Side-chain replacements in a nanobody modelled against a protein-glutamate methylesterase

An aspartate near the N-terminus of the target, a protein-glutamate methylesterase from the Terrabacteria group, places a negative charge beside an otherwise largely nonpolar patch of leucines and prolines. The binder is a 123-residue nanobody (VHH) modelled against this site. All structures are predicted, and each effect on binding is judged by computation from the modelled interface, not measured.

Target sequence: MSGCDIIVVGASAGGVEALEQLIRHLPTNLPAAIFVVLHIPAHSTSVLPSILNRCIQRKHKNKSLLKAVHPQDGAEIQHNHIYVAPPDYHLLVKNGYIHLARGPRENSHRSAVDPLFRTAARVYGQRVVGVVLSGILNDGTASLAVIKQL

Starting nanobody: QVQLVESGGGLVQAGGSLRLSCAASGATDNINRMTWFRQAPGKEREFVAAVLTFLPATTYLPSVKGRFTISRDNAKNTVYLQMSSLKPEDTAVYYCGGGYGITSNRPEEYDYWGQGTQVTVSS

Co-folded model of the target and the binder:
């Protein structure tokens, strides 16, 4: 069913700029789906897909197949998609589709990188590349503490 | 056309070091992962190390982790394998592979190959 490789991206402080740098360096046709959880304010999260899509358009114009979205619960996982966790939902990976879960109210923190990473690793195993963003390098590339292929 | 050209192999004593290079040229747009494999006489090609072309994400065969380091020169489209603390069991022909997928360590999933470079570690 799944021929899709999975990239899981998490960060807390400074993650939007590092994510933009990561996105600028992606190939225009990537045989993977990207899942993003950033621990940033809900307003920033809600506009993040628009920010990323403008970044892709500026760098690649119409050559890139990449598209950033907030997925709906049950959406099919597709190549060249950047799935950003919506505010107030945990972003979880299932076999071939996305699950959005509302946890109990716990001070607005939802989703952590841990649930995303854990569900992706459990379902996709060695087809997962984990990425933790920590800043940008001097040459403008994202500074990564890559968790690596499982 | 894609070409991968390895260099840097040779004869070295146990405990020594070598640095392999793989220069990629041609239409490399569909190469998302650069990988070193090795093949000892009578054995199948074995994954050694890989790096993505768009992220510094690396993967290593457990038996070489800590001794080998894969890296990429962004400007030269060249991948290196720095090999240290070499052992006789590291003796093999080392091949550079390029692939579209980003996670596979299986040689049959790679589309582009170099000719190989011999590494011989004497005891």
């Amino acid at each position: 069913m799944s021929g899709c490789d999975i990239i899981v991206v998490g960060a807390s402080a400074g993650g939007v700029e590092a994510l933009e740098q990561l996105i600028r360096h992606l190939p225009t046709n990537l045989p993977a789906a990207i899942f993003v959880v950033l621990h940033i304010p809900a307003h920033s999260t809600s506009v993040l897909p628009s920010i990323l899509n403008r970044c892709i358009q500026r760098k690649h114009k119409n050559k890139s197949l990449l598209k950033a979205v907030h997925p709906q619960d049950g959406a099919e996982i597709q190549h060249n998609h950047i799935y950003v966790a919506p505010p107030d939902y945990h972003l979880l990976v299932k076999n071939g589709y996305i699950h959005l879960a509302r946890g109990p109210r716990e001070n607005s923190h939802r989703s952590a990188v841990d649930p995303l990473f854990r569900t992706a690793a459990r379902v996709y195993g060695q087809r997962v590349v984990g990425v933790v963003l920590s800043g940008i390098l001097n040459d403008g590339t994202a500074s990564l503490a890559v968790i690596k292929q499982l | 056309q894609v070409q991968l050209v390895e260099s840097g192999g040779g004869l070295v004593q146990a405990g020594g070091s070598l640095r392999l290079s793989c220069a990629a040229s041609g239409a490399t747009d569909n190469i998302n992962r650069m990988t070193w494999f090795r093949q000892a006489p009578g054995k199948e090609r074995e994954f050694v190390a890989a790096v993505l072309t768009f992220l510094p994400a690396t993967t290593y065969l457990p038996s070489v982790k800590g001794r080998f380091t894969i890296s990429r020169d962004n400007a030269k489209n060249t991948v290196y394998l720095q090999m240290s603390s070499l052992k006789p069991e590291d003796t093999a022909v080392y091949y550079c592979g390029g692939g579209y997928g980003i996670t596979s360590n299986r040689p049959e999933e790679y589309d582009y190959w170099g000719q190989g470079t011999q590494v011989t570690v004497s005891s």

Numbering is sequential along each chain and follows no antibody scheme. In the starting model, the nanobody's CDR3 lies against the target's D5, with I102 and T103 both hydrogen bonding to it. CDR2 covers the nonpolar patch, placing F54 against target L26, P27 and L30, and L55 against target L22. Binder R33 and T59 hydrogen bond to target Q149. Each mutant is made from, and compared with, the best design so far, called the template.

The first mutant carries N32H in CDR1, where the asparagine only grazes target P27, N29 and P31. Predicted affinity falls sharply. The model cannot place the mutant with confidence, so there are no new contacts to inspect, and the sparse contacts of the asparagine do not explain so large an effect.

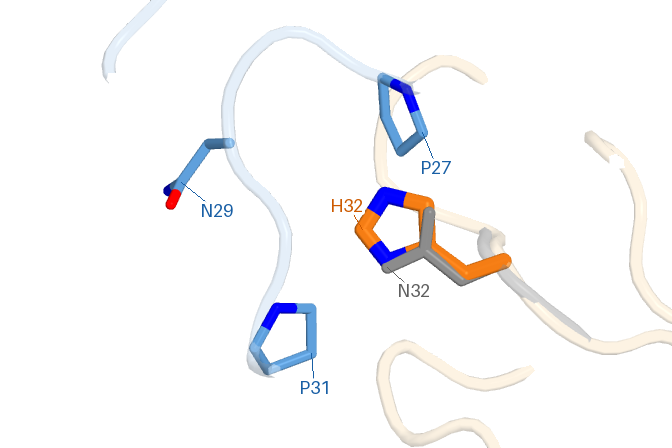
N32H overlaid on the template's pose near target P27, N29 and P31, with the old side chain in gray, the new one in orange and target residues in blue. Only one of the repeated predictions is pictured each time, with dashes for its possible hydrogen bonds; some don't hold up in repeat predictions, and the text doesn't count them.

R33T, also in CDR1, replaces an arginine that hydrogen bonds to target Q149. It is computed to be strongly unfavorable, and no reliable complex emerges. Threonine can form hydrogen bonds too, but it is probably too short to reach the glutamine.

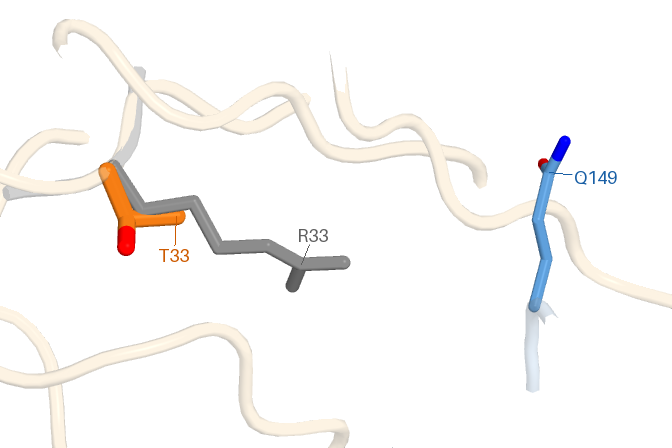
R33T shown with target Q149.

F54W and L55M together alter the CDR2 pair that rests on target L22, L26, P27 and L30. Predicted affinity is lower. The nanobody adopts a different pose, in which W54 lies against target V16, V47, L48 and I51 and makes a backbone hydrogen bond to S44, while M55 meets V16, I40 and S44. The move suggests that the new pair fits the original patch less well, although both residues remain hydrophobic.

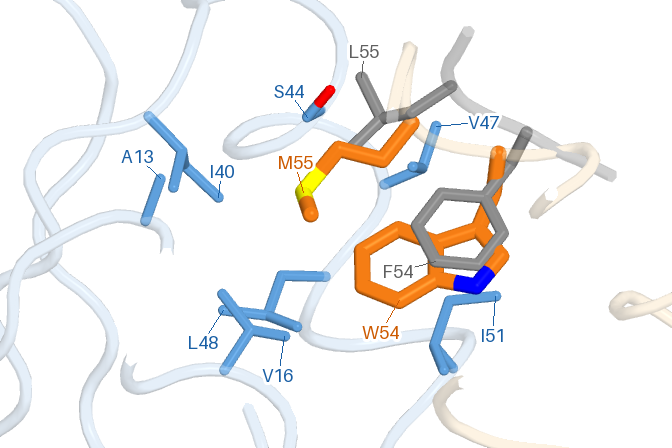
F54W and L55M, with the old binder overlaid on the new pose, near target V16, I40, S44, V47, L48 and I51.

The next mutant combines N32D, at the lightly engaged CDR1 position, with T59D in CDR2, where threonine both contacts and hydrogen bonds to target Q149. The pair is predicted to be severely damaging and leaves the binding mode uncertain. Carboxylates are costly to strip of water, and neither position has a positive partner among its contacts. Either replacement could be responsible.

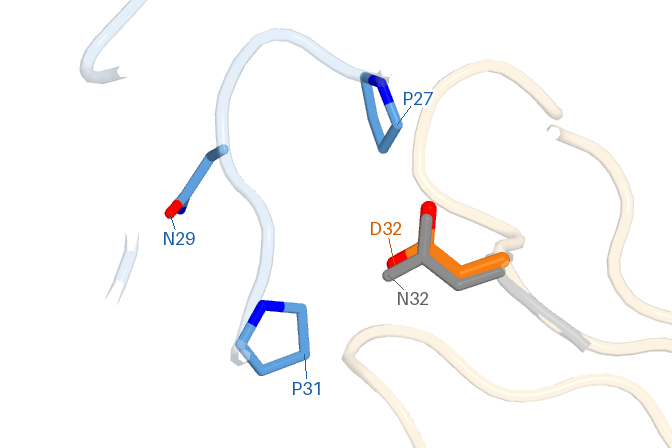
N32D overlaid on the template's pose beside target P27, N29 and P31.

In CDR3, Y100N replaces a tyrosine that sits against target P31 and hydrogen bonds to N29. This is expected to hurt binding considerably, and the model settles on no dependable pose. Aromatic rings pack well against proline, and a small amide probably cannot supply that flat surface.

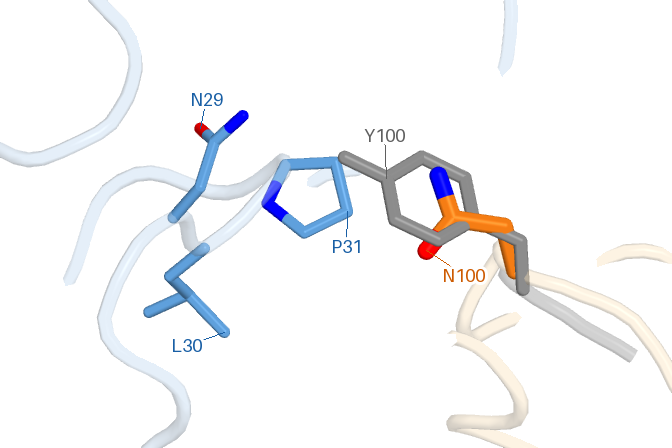
Y100N beside target N29, L30 and P31.

F54W is then made alone, at the phenylalanine that nestles among target L26, P27 and L30. Predicted affinity is much lower, with no trustworthy placement of the nanobody. Tryptophan is thus unfavorable without any change at binder L55, perhaps because its double ring is too large for the space.

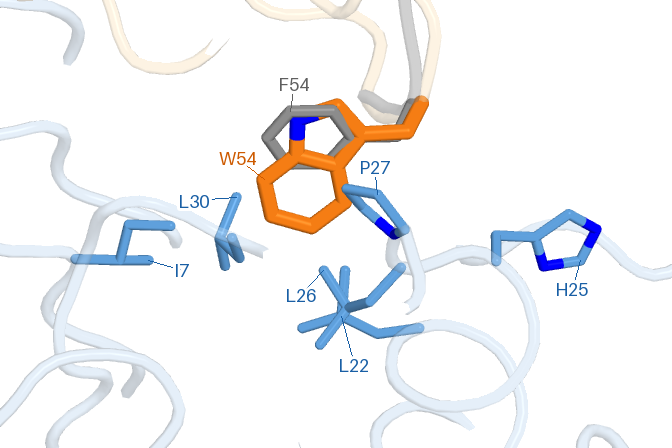
F54W overlaid on the template's pose near target L22, L26, P27 and L30.

N32H returns alongside G101R in CDR3. The old asparagine skims the target's P27 to P31 loop, and the glycine makes only faint contact with target D5 and P31. Predicted affinity rises, and this double mutant becomes the template. H32 now rests on target P27 and L30, and R101 forms a salt bridge with D5, despite lying near the like charge of target R127. Binder I102 gains contact with V129, while Y100 loses its hydrogen bond to N29 and T103 its packing against Q149. Since N32H alone is strongly unfavorable, the arginine makes the difference between those two mutants, plausibly by anchoring CDR3 to the aspartate. Whether it needs the histidine is untested.

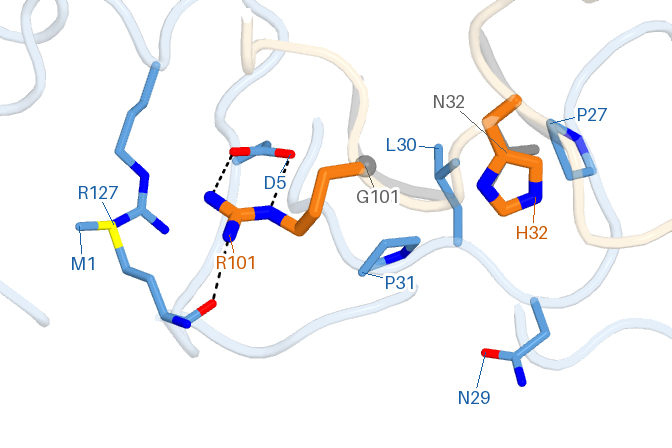
N32H and G101R with target D5, P27, N29, L30, P31 and R127.

R33Y in CDR1 is paired with L52V in CDR2. In the new template, the arginine is only marginally in contact with target Q149, as is the leucine with V129. The combination is computed to be highly unfavorable and yields no convincing complex. Such light contacts do not account for the loss. The two residues may help support the binding loops, but their effects cannot be separated here.

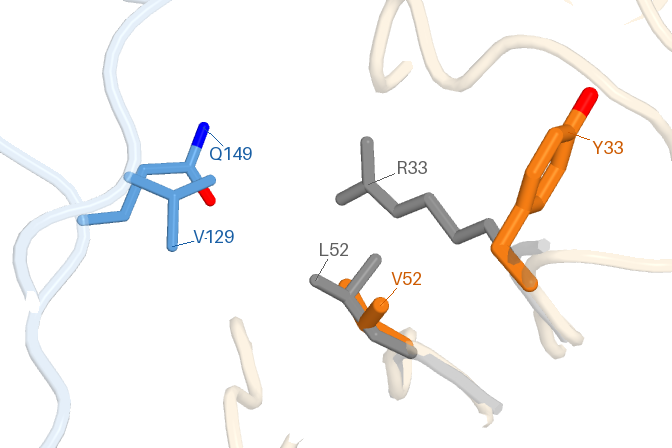
R33Y and L52V overlaid on the template's pose near target V129 and Q149.

H32V replaces the CDR1 histidine lying across target P27 and L30. Predicted affinity falls steeply. Valine keeps the contact with P27 but loses L30. Elsewhere, binder N30 gains hydrogen bonds to target T28 and the backbone of N29, and F54 picks up H25, yet these do not compensate. In this template, the longer, flat imidazole seems to span the loop better than a short branched side chain.

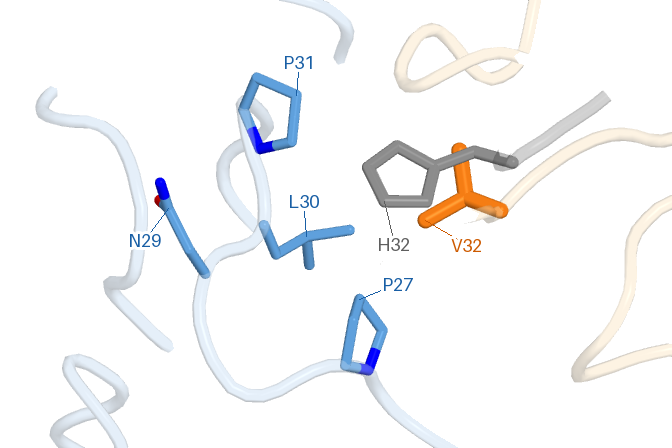
H32V against target P27, N29, L30 and P31.

Y100H changes the CDR3 tyrosine, whose remaining contact is with target P31. The replacement is predicted to be advantageous and is carried forward. Histidine packs against the same proline, so the contacts offer no clear reason for the gain. Taken with Y100N, the result suggests that a ring matters here and that the bulk and hydroxyl of tyrosine are dispensable.

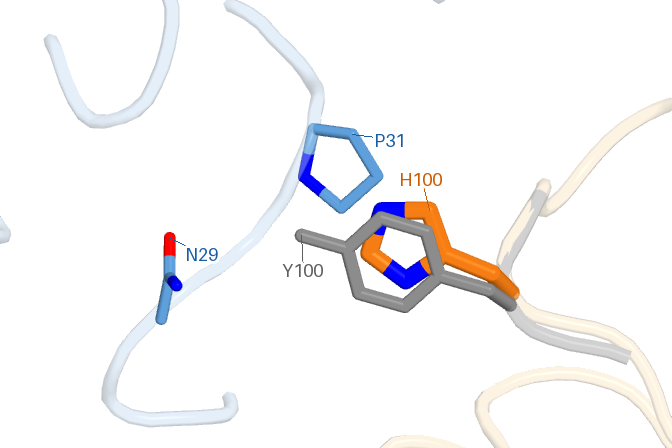
Y100H beside target N29 and P31.

T103M replaces a CDR3 threonine that hydrogen bonds to target D5 and fits closely against D5 and R127, near Q149. Predicted affinity is far lower, and the mutant has no well-defined position on the target. Methionine lacks a hydroxyl to offer the aspartate, and its extra length may also crowd this polar spot.

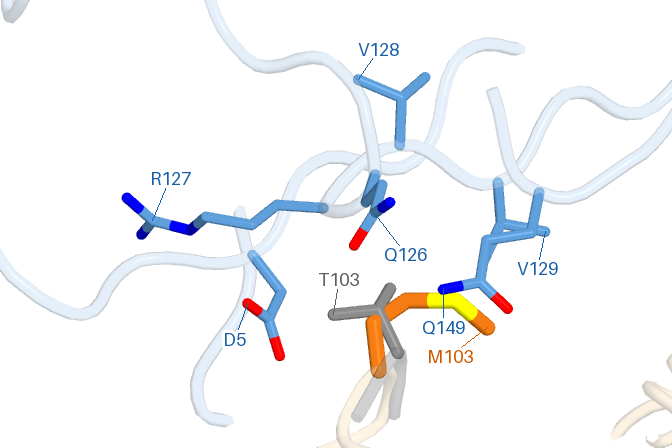
T103M among target D5, Q126, R127, V128, V129 and Q149.

S104G removes the neighboring CDR3 side chain, which just brushes target Q149. Predicted affinity is higher, and the glycine joins the template. G104 itself makes only slight contact with R127 and Q149, but the residues around it adjust. Binder T103 trades a backbone hydrogen bond to Q149 for one to D5 and gains contact with Q126, while H32 loses a contact with P31. The backbone freedom of glycine may let the loop settle more closely around the aspartate.

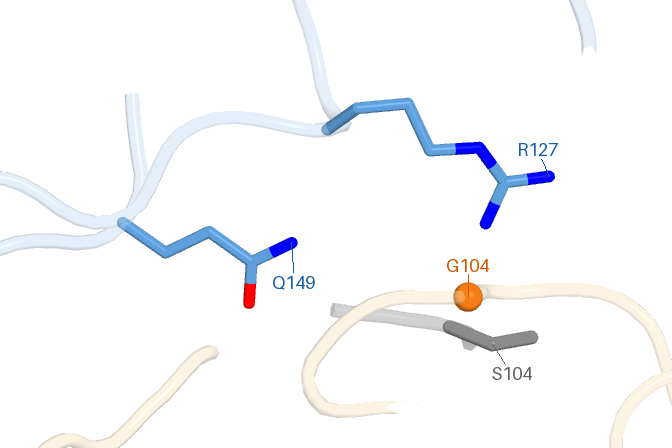
S104G near target R127 and Q149.

R101Y replaces the CDR3 arginine, which now lies along target G3 and hydrogen bonds to its backbone in addition to pairing with D5. It is expected to hurt binding greatly, and no credible pose is found. Tyrosine would remove any repulsion from target R127, but it cannot form the salt bridge, which appears to matter more.

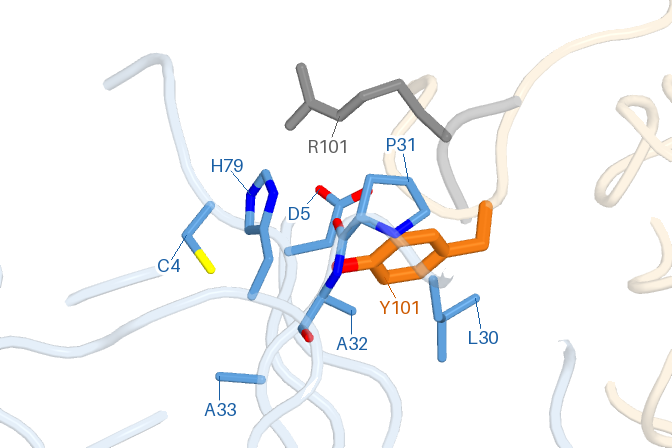
R101Y overlaid on the template's pose near target C4, D5, L30, P31 and A32.

R101K and T103V are made together. The arginine engages target G3 and D5, and the threonine hydrogen bonds to D5 and R127 while touching Q126. Predicted affinity falls by a wide margin. K101 keeps the positive charge but scarcely reaches G3 or D5. V103 still packs against D5 and R127, and also Q149, but the hydrogen bonds are gone. Preserving charge at one position and shape at the other thus seems insufficient when the polar contacts are lost, though the share of each replacement is unknown.

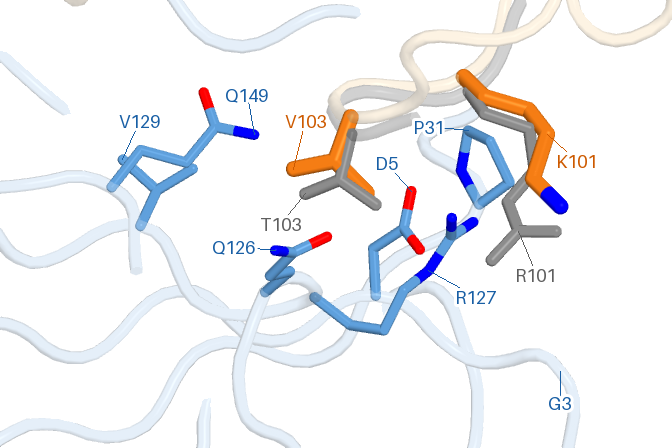
R101K and T103V with target G3, D5, Q126, R127 and Q149.

Another mutant joins F54Y, at the CDR2 ring on target L26, P27 and L30, with R101F, at the arginine paired with D5. This is predicted to be very damaging, and the complex cannot be modelled with confidence. Phenylalanine gives up the salt bridge, and tyrosine brings a hydroxyl to a nonpolar patch. In light of R101Y, the loss of arginine could suffice, so the effect of F54Y remains open.

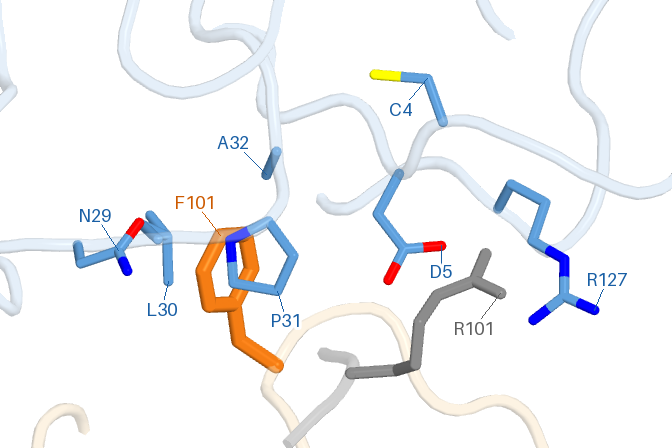
R101F overlaid on the template's pose near target D5, L30, P31, A32 and R127.

The best design overall carries N32H, Y100H, G101R and S104G. Its predicted affinity is much higher than that of the starting nanobody, and its interface is modelled with confidence.

Final nanobody: QVQLVESGGGLVQAGGSLRLSCAASGATDNIHRMTWFRQAPGKEREFVAAVLTFLPATTYLPSVKGRFTISRDNAKNTVYLQMSSLKPEDTAVYYCGGGHRITGNRPEEYDYWGQGTQVTVSS

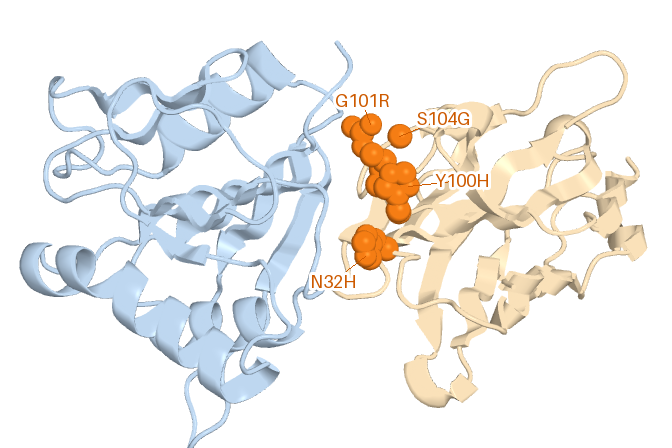
The whole final complex, with the target in pale blue, the binder in pale orange and the side chains that differ from the start as orange spheres.

Against this target, the predictions favor a binder that surrounds D5 with polar partners: an arginine at position 101 for the salt bridge, the backbone of I102, and a small hydroxyl-bearing side chain at 103, followed by glycine at 104. In the final model, I102 also covers target I7 and A32, and binder E109 pairs with target R127. On the nonpolar side, the predictions favor modestly sized rings, with F54 on target L26, P27 and L30, H100 on P31, and H32 on P27 and L30, the last supported only in the company of R101. Binder L55 covers target L22, while R33 and T59 hydrogen bond to Q149. The predictions argue against tryptophan at 54, short side chains at 33 or 100, valine at 32, aspartates at 32 and 59 together, and replacements at 101 or 103 that give up the polar contacts with D5.